# Minibinder variants against a GyrI-like domain-containing protein

The target is a GyrI-like domain-containing protein from Erysipelotrichaceae.

Target sequence: MESWIDAKKAFTVIGYGMDIPYDQCNAVCPEFWKDFSRRKNPLQLKGMFGVCMMHEDHMHYMIADVYLPWMKLDDELEAAEIPSSDWVIFPVHGALPDSLQKVNSEVWNSWVPAHQKDLPTNGSLMLEMYMPPVEDMSQYYCELWLPLQKK

Starting binder sequence: MILYEENGITIELDENGTISVSLDDETKEALPDEREEIGEEIKSALRERNISLVQVQQGAIRNNNPSEELAELLR

The predicted pose of the binder on its target:
Amino acid sequence: MESWIDAKKAFTVIGYGMDIPYDQCNAVCPEFWKDFSRRKNPLQLKGMFGVCMMHEDHMHYMIADVYLPWMKLDDELEAAEIPSSDWVIFPVHGALPDSLQKVNSEVWNSWVPAHQKDLPTNGSLMLEMYMPPVEDMSQYYCELWLPLQKK
Amino acid sequence: MILYEENGITIELDENGTISVSLDDETKEALPDEREEIGEEIKSALRERNISLVQVQQGAIRNNNPSEELAELLR
């Protein structure tokens, strides 16, 4: 499968988060995105990142954007720091959700196990990087970003 | 694709939908004296094109060029 490596500096994201049991991610994430679209959303977040933070029995998932210093947090918003790292980047082509679910499955079931020795991932974090929607979603593009372990 | 190119300021859209904003060397050197004027020109060009600052910053991160300076310039 296609991939490349980019080094990225640390940055902060801001958004809305929830805990999702691992066996419910495919059912719950679409509903969370629907909930996001109905929120008042006073910062007018676009949700250009889906942030997957892996815990022992669940994922903490955020719908987030890059934090800007003048943004004001409230009780519903949370921020997370994304570490400086080398990242492996996986391109995703096609209509959501099937395109992303297919690449995600290939990454976690094949790519990550196959590269444990030469390109070990952090394992605690994955980013979904979204672009704005397009008229023909069969032409949609987004990315999965996995941080590599620091050497 | 170039969306805006005036006064040493370039706004580009790549084939994957990433927005980037760049300044030429002369404009970067002018920043200490012309910061508000340059910032307002960029903000006006982004506004005319319905491009948000978060899109610009996401693009900067995607292109390995995160810039707190750019964010402050466009504040």
């Amino acid at each position: 499968m296609e991939s490349w490596i980019d080094a990225k500096k640390a940055f902060t994201v801001i958004g809305y988060g929830m805990d999702i049991p691992y066996d419910q991610c495919n059912a719950v994430c679409p509903e969370f995105w629907k909930d996001f679209s109905r929120r008042k959303n006073p910062l007018q977040l676009k949700g250009m990142f889906g942030v997957c933070m892996m815990h022992e029995d669940h994922m903490h998932y955020m719908i987030a954007d890059v934090y800007l210093p003048w943004m004001k947090l409230d009780d519903e918003l949370e921020a997370a720091e994304i570490p400086s790292s080398d990242w492996v980047i996986f391109p995703v082509h096609g209509a959501l959700p099937d395109s992303l679910q297919k690449v995600n499955s290939e990454v976690w079931n094949s790519w990550v196990p196959a590269h444990q020795k030469d390109l070990p991932t952090n394992g605690s974090l994955m980013l979904e990087m979204y672009m704005p929607p397009v008229e023909d979603m069969s032409q949609y593009y987004c990315e999965l970003w996995l941080p590599l372990q620091k050497k | 694709m170039i969306l805006y190119e005036e006064n040493g300021i370039t706004i580009e859209l790549d084939e994957n939908g990433t927005i980037s904003v760049s300044l030429d060397d002369e404009t970067k050197e002018a920043l200490p004296d012309e910061r508000e004027e340059i910032g307002e020109e960029i903000k006006s060009a982004l506004r005319e094109r319905n491009i948000s600052l978060v899109q610009v910053q996401q693009g900067a991160i995607r292109n390995n060029n995160p810039s707190e300076e750019l964010a402050e310039l466009l504040r």

All structures and binding effects described here are computed, and none is measured.

## The end of helix 2 and the binder's C-terminus

Step 1. In the binder's p.Arg62His variant, the predicted interaction with the target is weaker than in the starting design. Arg62, on helix 2, forms a salt bridge with target Glu143, hydrogen-bonds to target Tyr141 and lies against target Met129, Met131 and Trp145. Its backbone also hydrogen-bonds to target Lys8. The variant cannot be placed reliably, but histidine is shorter and mostly uncharged, so it probably cannot sustain the salt bridge. The starting sequence remains the working design.

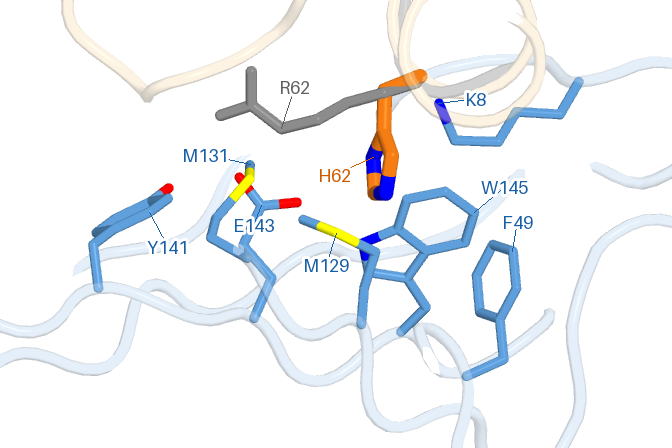
The p.Arg62His variant is laid onto the earlier design's pose near target Lys8, Tyr141, Glu143 and Trp145, with the old side chain gray, the new one orange and target residues blue. Only one of the repeated predictions is pictured each time, with dashes for its possible hydrogen bonds; a bond that most other predictions lack is treated as absent in the text.

Step 2. In the event of p.Gln58Trp, affinity for the target is expected to decrease. Binder Gln58, also on helix 2, hydrogen-bonds to the backbone of target Met48 and Tyr130 while nestling against target Met48, Phe49 and Met129. No dependable pose emerges for the variant. A glutamine amide can both donate and accept hydrogen bonds, whereas the bulky indole only donates, so both shape and polarity may be mismatched. Gln58 stays.

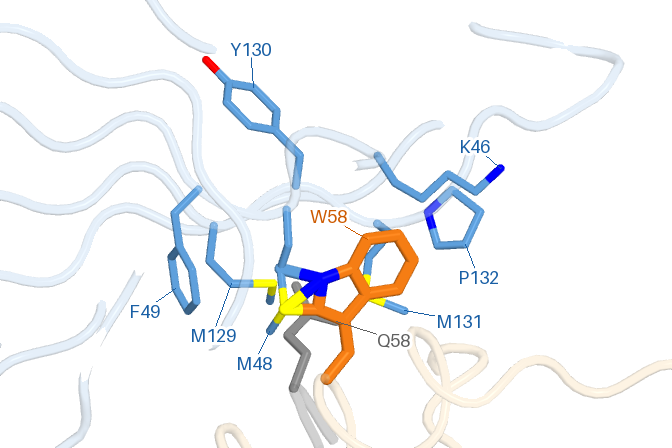
The p.Gln58Trp site is shown with target Met48, Phe49, Met129 and Tyr130.

Step 3. Consider p.Ile61Glu + p.Arg75Trp, which worsens modelled binding. Binder Ile61 extends from helix 2 into a hydrophobic patch of target Phe11, Val66 and Trp145, and its backbone hydrogen-bonds to target Lys8. Arg75, the binder's last residue, rests on target Trp70. The new contacts are uncertain. Burying a carboxylate among nonpolar groups is a plausible cost, though the effects of the two mutations cannot be separated. Neither is kept.

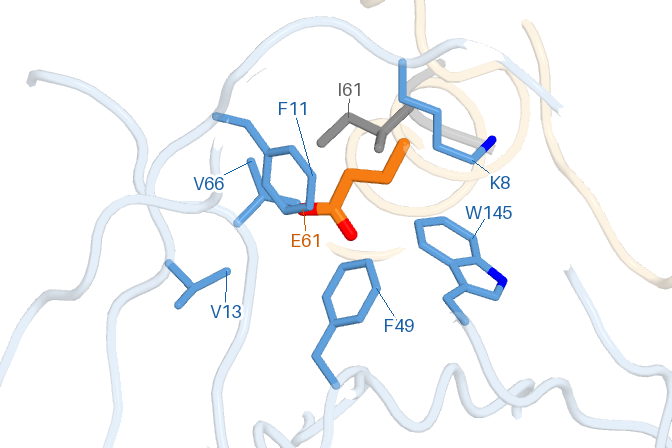
The variant carrying p.Ile61Glu is overlaid on the earlier design's pose beside target Lys8, Phe11, Val66 and Trp145.

## Strand 3 and the middle of helix 2

Step 4. In the p.Thr18Phe + p.Gln57Phe variant, the computed interaction with the target is strengthened. On binder strand 3, Thr18 only grazes target Met131, whereas Phe18 reaches target Met129, Met131 and Tyr141. On helix 2, Phe57 meets target Val66 and Leu68 as the glutamine does, but offers them a nonpolar ring.

Elsewhere, binder Arg62 loses its contact with target Met131 and its hydrogen bond to target Tyr141, and binder Ala71 leaves target Trp70. Better hydrophobic packing probably outweighs these losses, although neither phenylalanine can be credited alone. Both enter the working design.

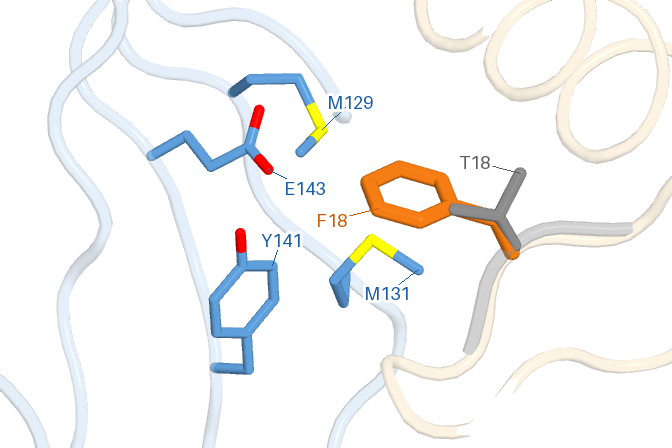
The p.Thr18Phe site is shown with target Met129, Met131, Tyr141 and Glu143.

Step 5. With p.Phe57Arg + p.Ile61Val, affinity is predicted to fall sharply. The model finds no convincing arrangement, so any explanation rests on the earlier contacts. Arginine would bring a charge to target Val66 and Leu68, and valine, a carbon smaller than isoleucine, would fill less of the space by target Phe11 and Trp145. Either or both could be responsible, and the pair is dropped.

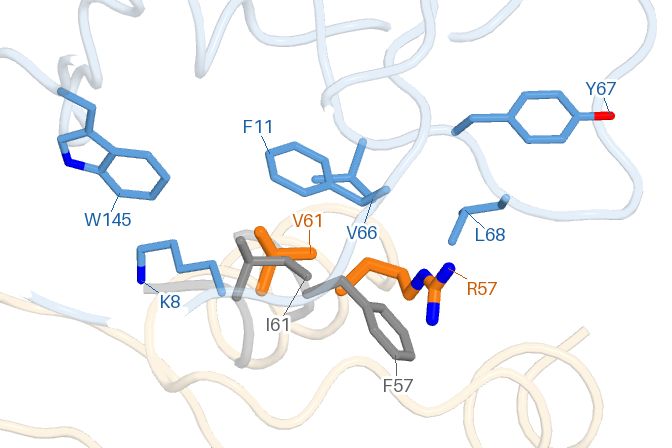
The mutations p.Phe57Arg + p.Ile61Val appear with target Phe11, Val66, Leu68 and Trp145.

Step 6. Consider p.Gln58Tyr, which is predicted to worsen binding. Where the tyrosine would sit is unresolved. Although its hydroxyl can form hydrogen bonds, it lies at the far end of a rigid ring and probably cannot meet the backbone of target Met48 and Tyr130 as the glutamine amide does. The working design is unchanged.

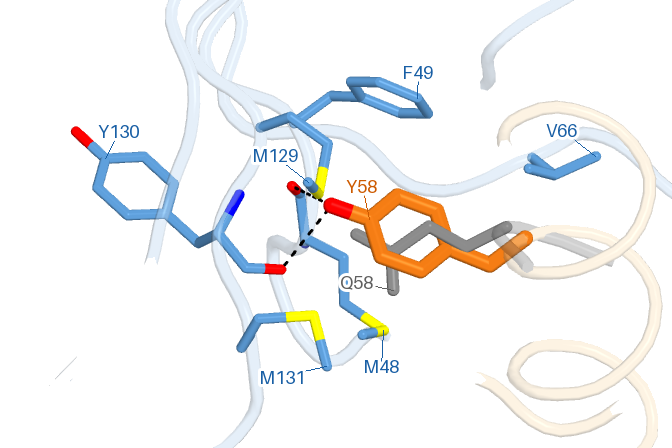
The p.Gln58Tyr site is drawn among target Met48, Phe49, Met129 and Tyr130.

Step 7. In the p.Gln58Pro variant, the modelled interaction is greatly weakened, and no trustworthy complex results. Proline has no side-chain amide to offer the target backbone. It also lacks the backbone NH that a helix relies on, so distortion of helix 2 may explain why the penalty is so large. Gln58 is retained.

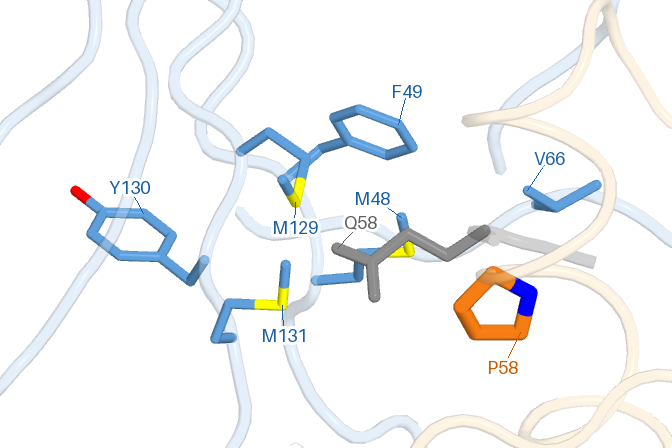
The p.Gln58Pro mutation is shown near target Met48, Phe49, Met129 and Tyr130.

## Helix 2 and its flanking loops

Step 8. In the event of p.Ser52Trp, predicted affinity drops steeply. Binder Ser52 lies in the loop leading into helix 2 and only brushes target Lys46, and the variant has no well-defined pose. So faint a contact does not explain the result. The loop may need a small or polar residue to hold its shape, but that is conjecture. Ser52 stays.

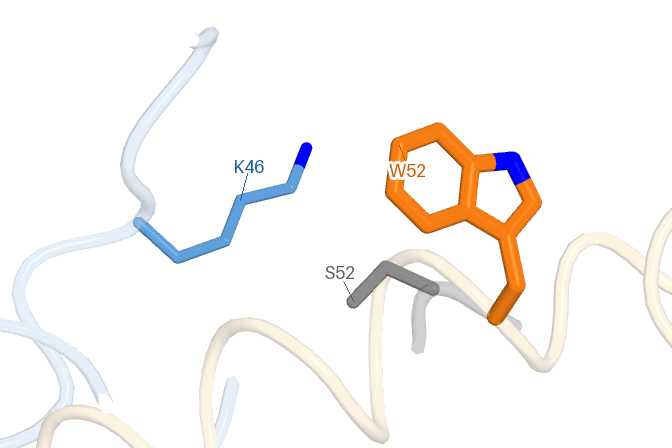
The p.Ser52Trp variant is superimposed on the earlier design's pose next to target Lys46.

Step 9. Consider p.Val54Lys, which makes computed binding much worse. Binder Val54, early in helix 2, sits against target Lys46 and Asp65. A lysine might in principle pair with the aspartate, but the prediction settles on no reliable geometry. The long side chain may be crowded here, or repelled by target Lys46. The mutation is set aside.

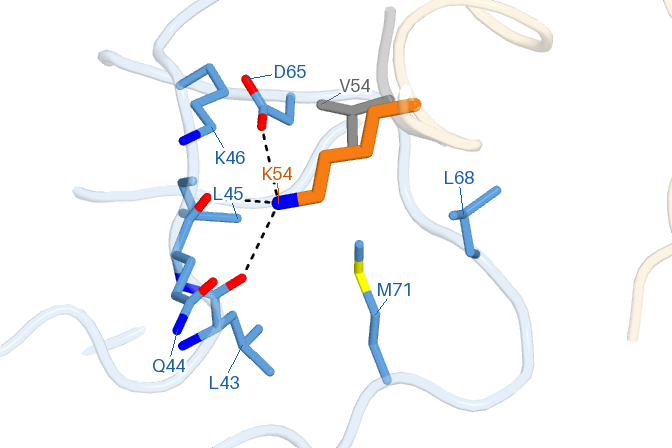
The p.Val54Lys site appears with target Leu45, Lys46, Asp65 and Leu68.

Step 10. In the p.Phe57Tyr + p.Asn64Gly variant, the interaction is predicted to weaken. The new contacts cannot be read with confidence. Tyrosine adds a polar hydroxyl to the ring that covers target Val66 and Leu68. Glycine, in the loop after helix 2, replaces an asparagine that hydrogen-bonds to target Lys8, and may also loosen that loop. The cost cannot be assigned to either mutation, and neither carries forward.

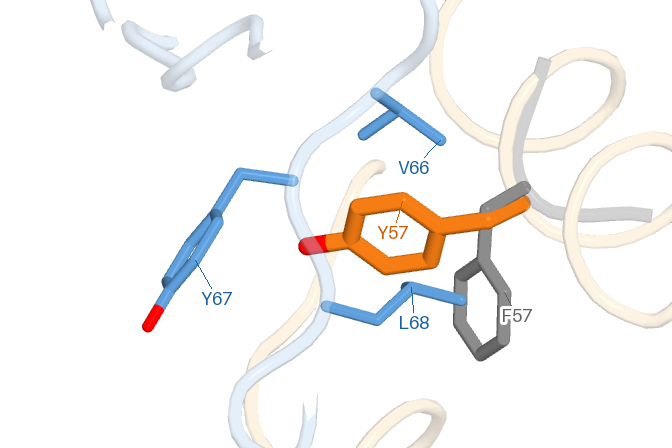
The p.Phe57Tyr mutation is drawn beside target Val66, Tyr67 and Leu68.

Step 11. With p.Val54Ser, affinity for the target is expected to increase greatly. Serine keeps valine's contacts with target Lys46 and Asp65 and adds a hydrogen bond to that aspartate. Nearby, binder Ser52 now settles against target Lys46 and binder Leu53 against target Leu68, while binder Asn16 and Phe18 lose touch with target Tyr141.

Taken with the lysine result, this suggests that the charged site suits a small hydrogen-bond donor better than either a nonpolar branch or a long cation. Ser54 joins the working design.

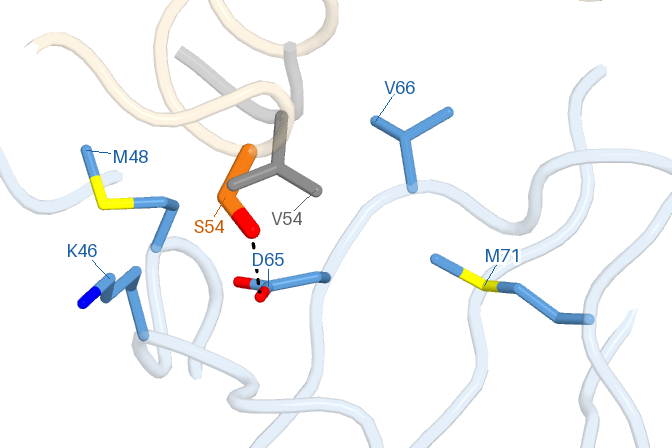
The p.Val54Ser site is shown with target Lys46, Met48, Asp65 and Val66.

## Around target Leu68 and Trp70

Step 12. Consider p.Leu53Ala + p.Arg75Met, which greatly worsens predicted binding. Leu53, on binder helix 2, spans target Leu68 and Trp70, whereas alanine hardly reaches the former and loses the latter. At the binder's C-terminus, Met75 still leans on target Trp70 as arginine does. The contacts point toward lost leucine packing, but no variant tests that mutation alone. Both are discarded.

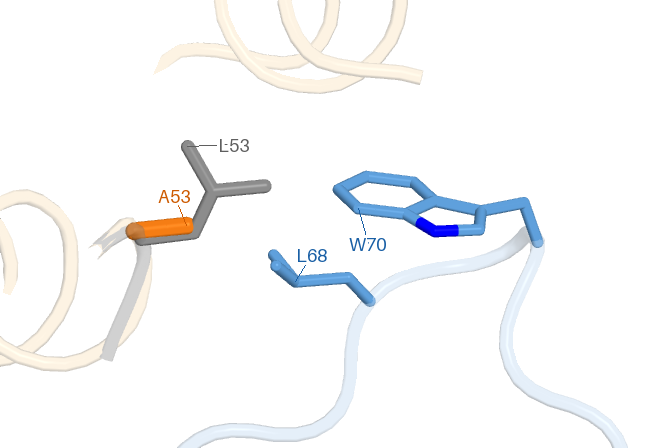
The p.Leu53Ala mutation appears with target Leu68 and Trp70.

Step 13. In the p.Pro66Phe variant, the modelled interaction is strengthened. Pro66, in the loop between binder helices 2 and 3, has no consistent target contact in the working design. Phenylalanine reaches target Val66 and Leu68, the same surface that binder Phe57 uses, and fuller cover of this nonpolar patch is the likely benefit.

Other contacts shift too. Binder Asn16 regains target Tyr141, binder Phe18 trades target Met129 for Glu143, and binder Gln55 meets target Met48. Binder Leu53 leaves target Leu68, and the backbone of binder Ile61 loses its hydrogen bond to target Lys8. Phe66 is carried forward.

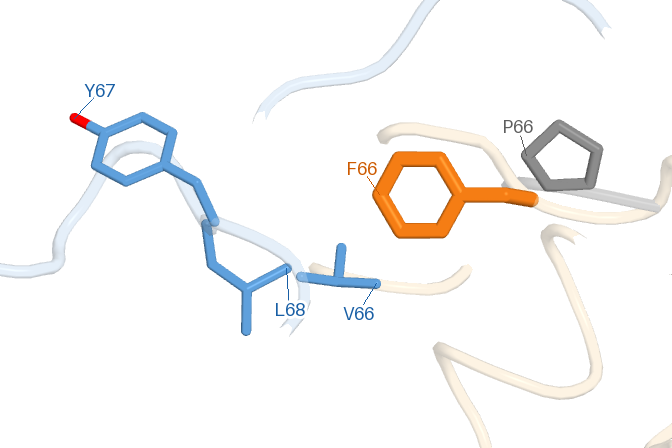
The p.Pro66Phe site is drawn with target Val66, Tyr67 and Leu68.

## Target Glu143, Trp70 and Tyr141

Step 14. In the event of p.Arg62Leu + p.Arg75Phe, computed affinity decreases by a wide margin. Binder Arg62 lies against target Trp145 and forms the salt bridge with target Glu143, which leucine cannot make. Phe75 could conceivably replace arginine against target Trp70, but the variant's placement is too uncertain to tell. Loss of the charge pair would agree with step 1, though the terminal mutation may contribute. Both arginines stay.

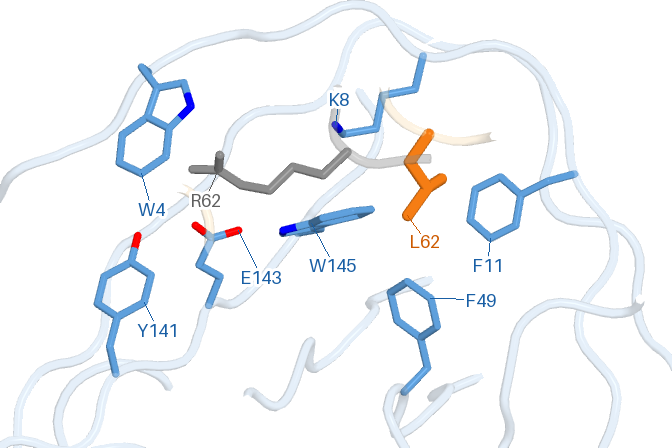
The p.Arg62Leu mutation is shown among target Lys8, Tyr141, Glu143 and Trp145.

Step 15. Consider p.Arg75Gln, which leaves predicted binding about where it is. Glutamine rests on target Trp70 just as arginine does, suggesting that this terminal contact does not depend on a positive charge. With no clear gain, the working design keeps Arg75.

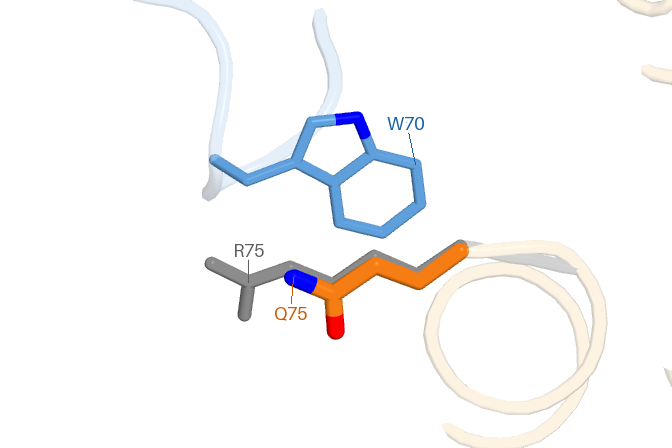
The p.Arg75Gln site appears beside target Trp70.

Step 16. In the p.Asn16Tyr variant, the computed interaction is essentially preserved. Both side chains touch target Tyr141 from the binder loop before strand 3. The larger ring picks up no new partner, which may be why it makes little difference. Asn16 is kept.

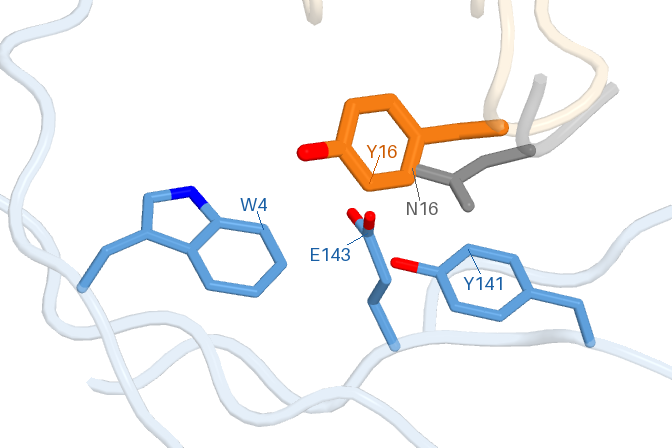
The p.Asn16Tyr mutation is drawn with target Trp4, Tyr141 and Glu143.

## The whole interface

The best design overall carries p.Thr18Phe + p.Val54Ser + p.Gln57Phe + p.Pro66Phe. It is predicted to bind far better than the starting design, and its interface is modelled with confidence.

Final binder sequence: MILYEENGITIELDENGFISVSLDDETKEALPDEREEIGEEIKSALRERNISLSQVFQGAIRNNNFSEELAELLR

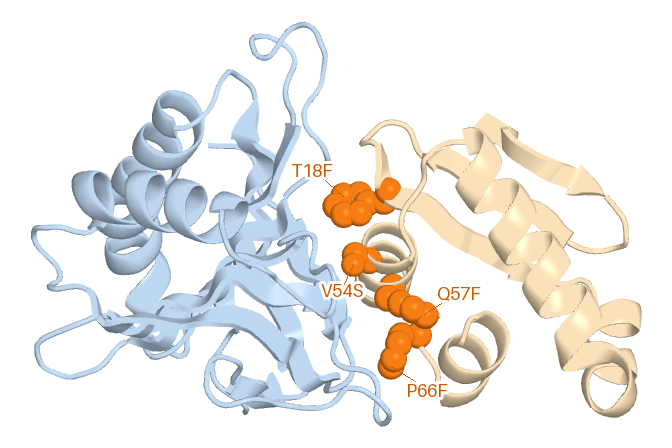
The final complex is shown with the target pale blue, the binder pale orange and the side chains that differ from the start as orange spheres.

The predictions favor an interface built on binder helix 2, with well-fitted polar side chains. Serine at position 54 hydrogen-bonds to target Asp65, glutamine at 58 reaches the backbone of target Met48 and Tyr130, and arginine at 62 pairs with target Glu143.

Around these, they favor hydrophobic cover. Phenylalanines at binder positions 57 and 66 lie over target Val66 and Leu68, phenylalanine at 18 meets target Met131, and isoleucine at 61 meets target Phe11. Leucine at 53 also seems worth keeping, although it makes no steady contact in the final model. Of these positions, only 66 is tested alone. Binder positions 16 and 75 appear more permissive, accepting tyrosine and glutamine respectively with little change.

The predictions disfavor aromatic rings or proline at binder position 58, histidine at 62, lysine at 54 and tryptophan at 52. With less certainty, because the mutations come in pairs, they also argue against placing charge at 57 or 61, shortening the side chains at 53 or 61, and replacing the arginine at 62 with a nonpolar residue.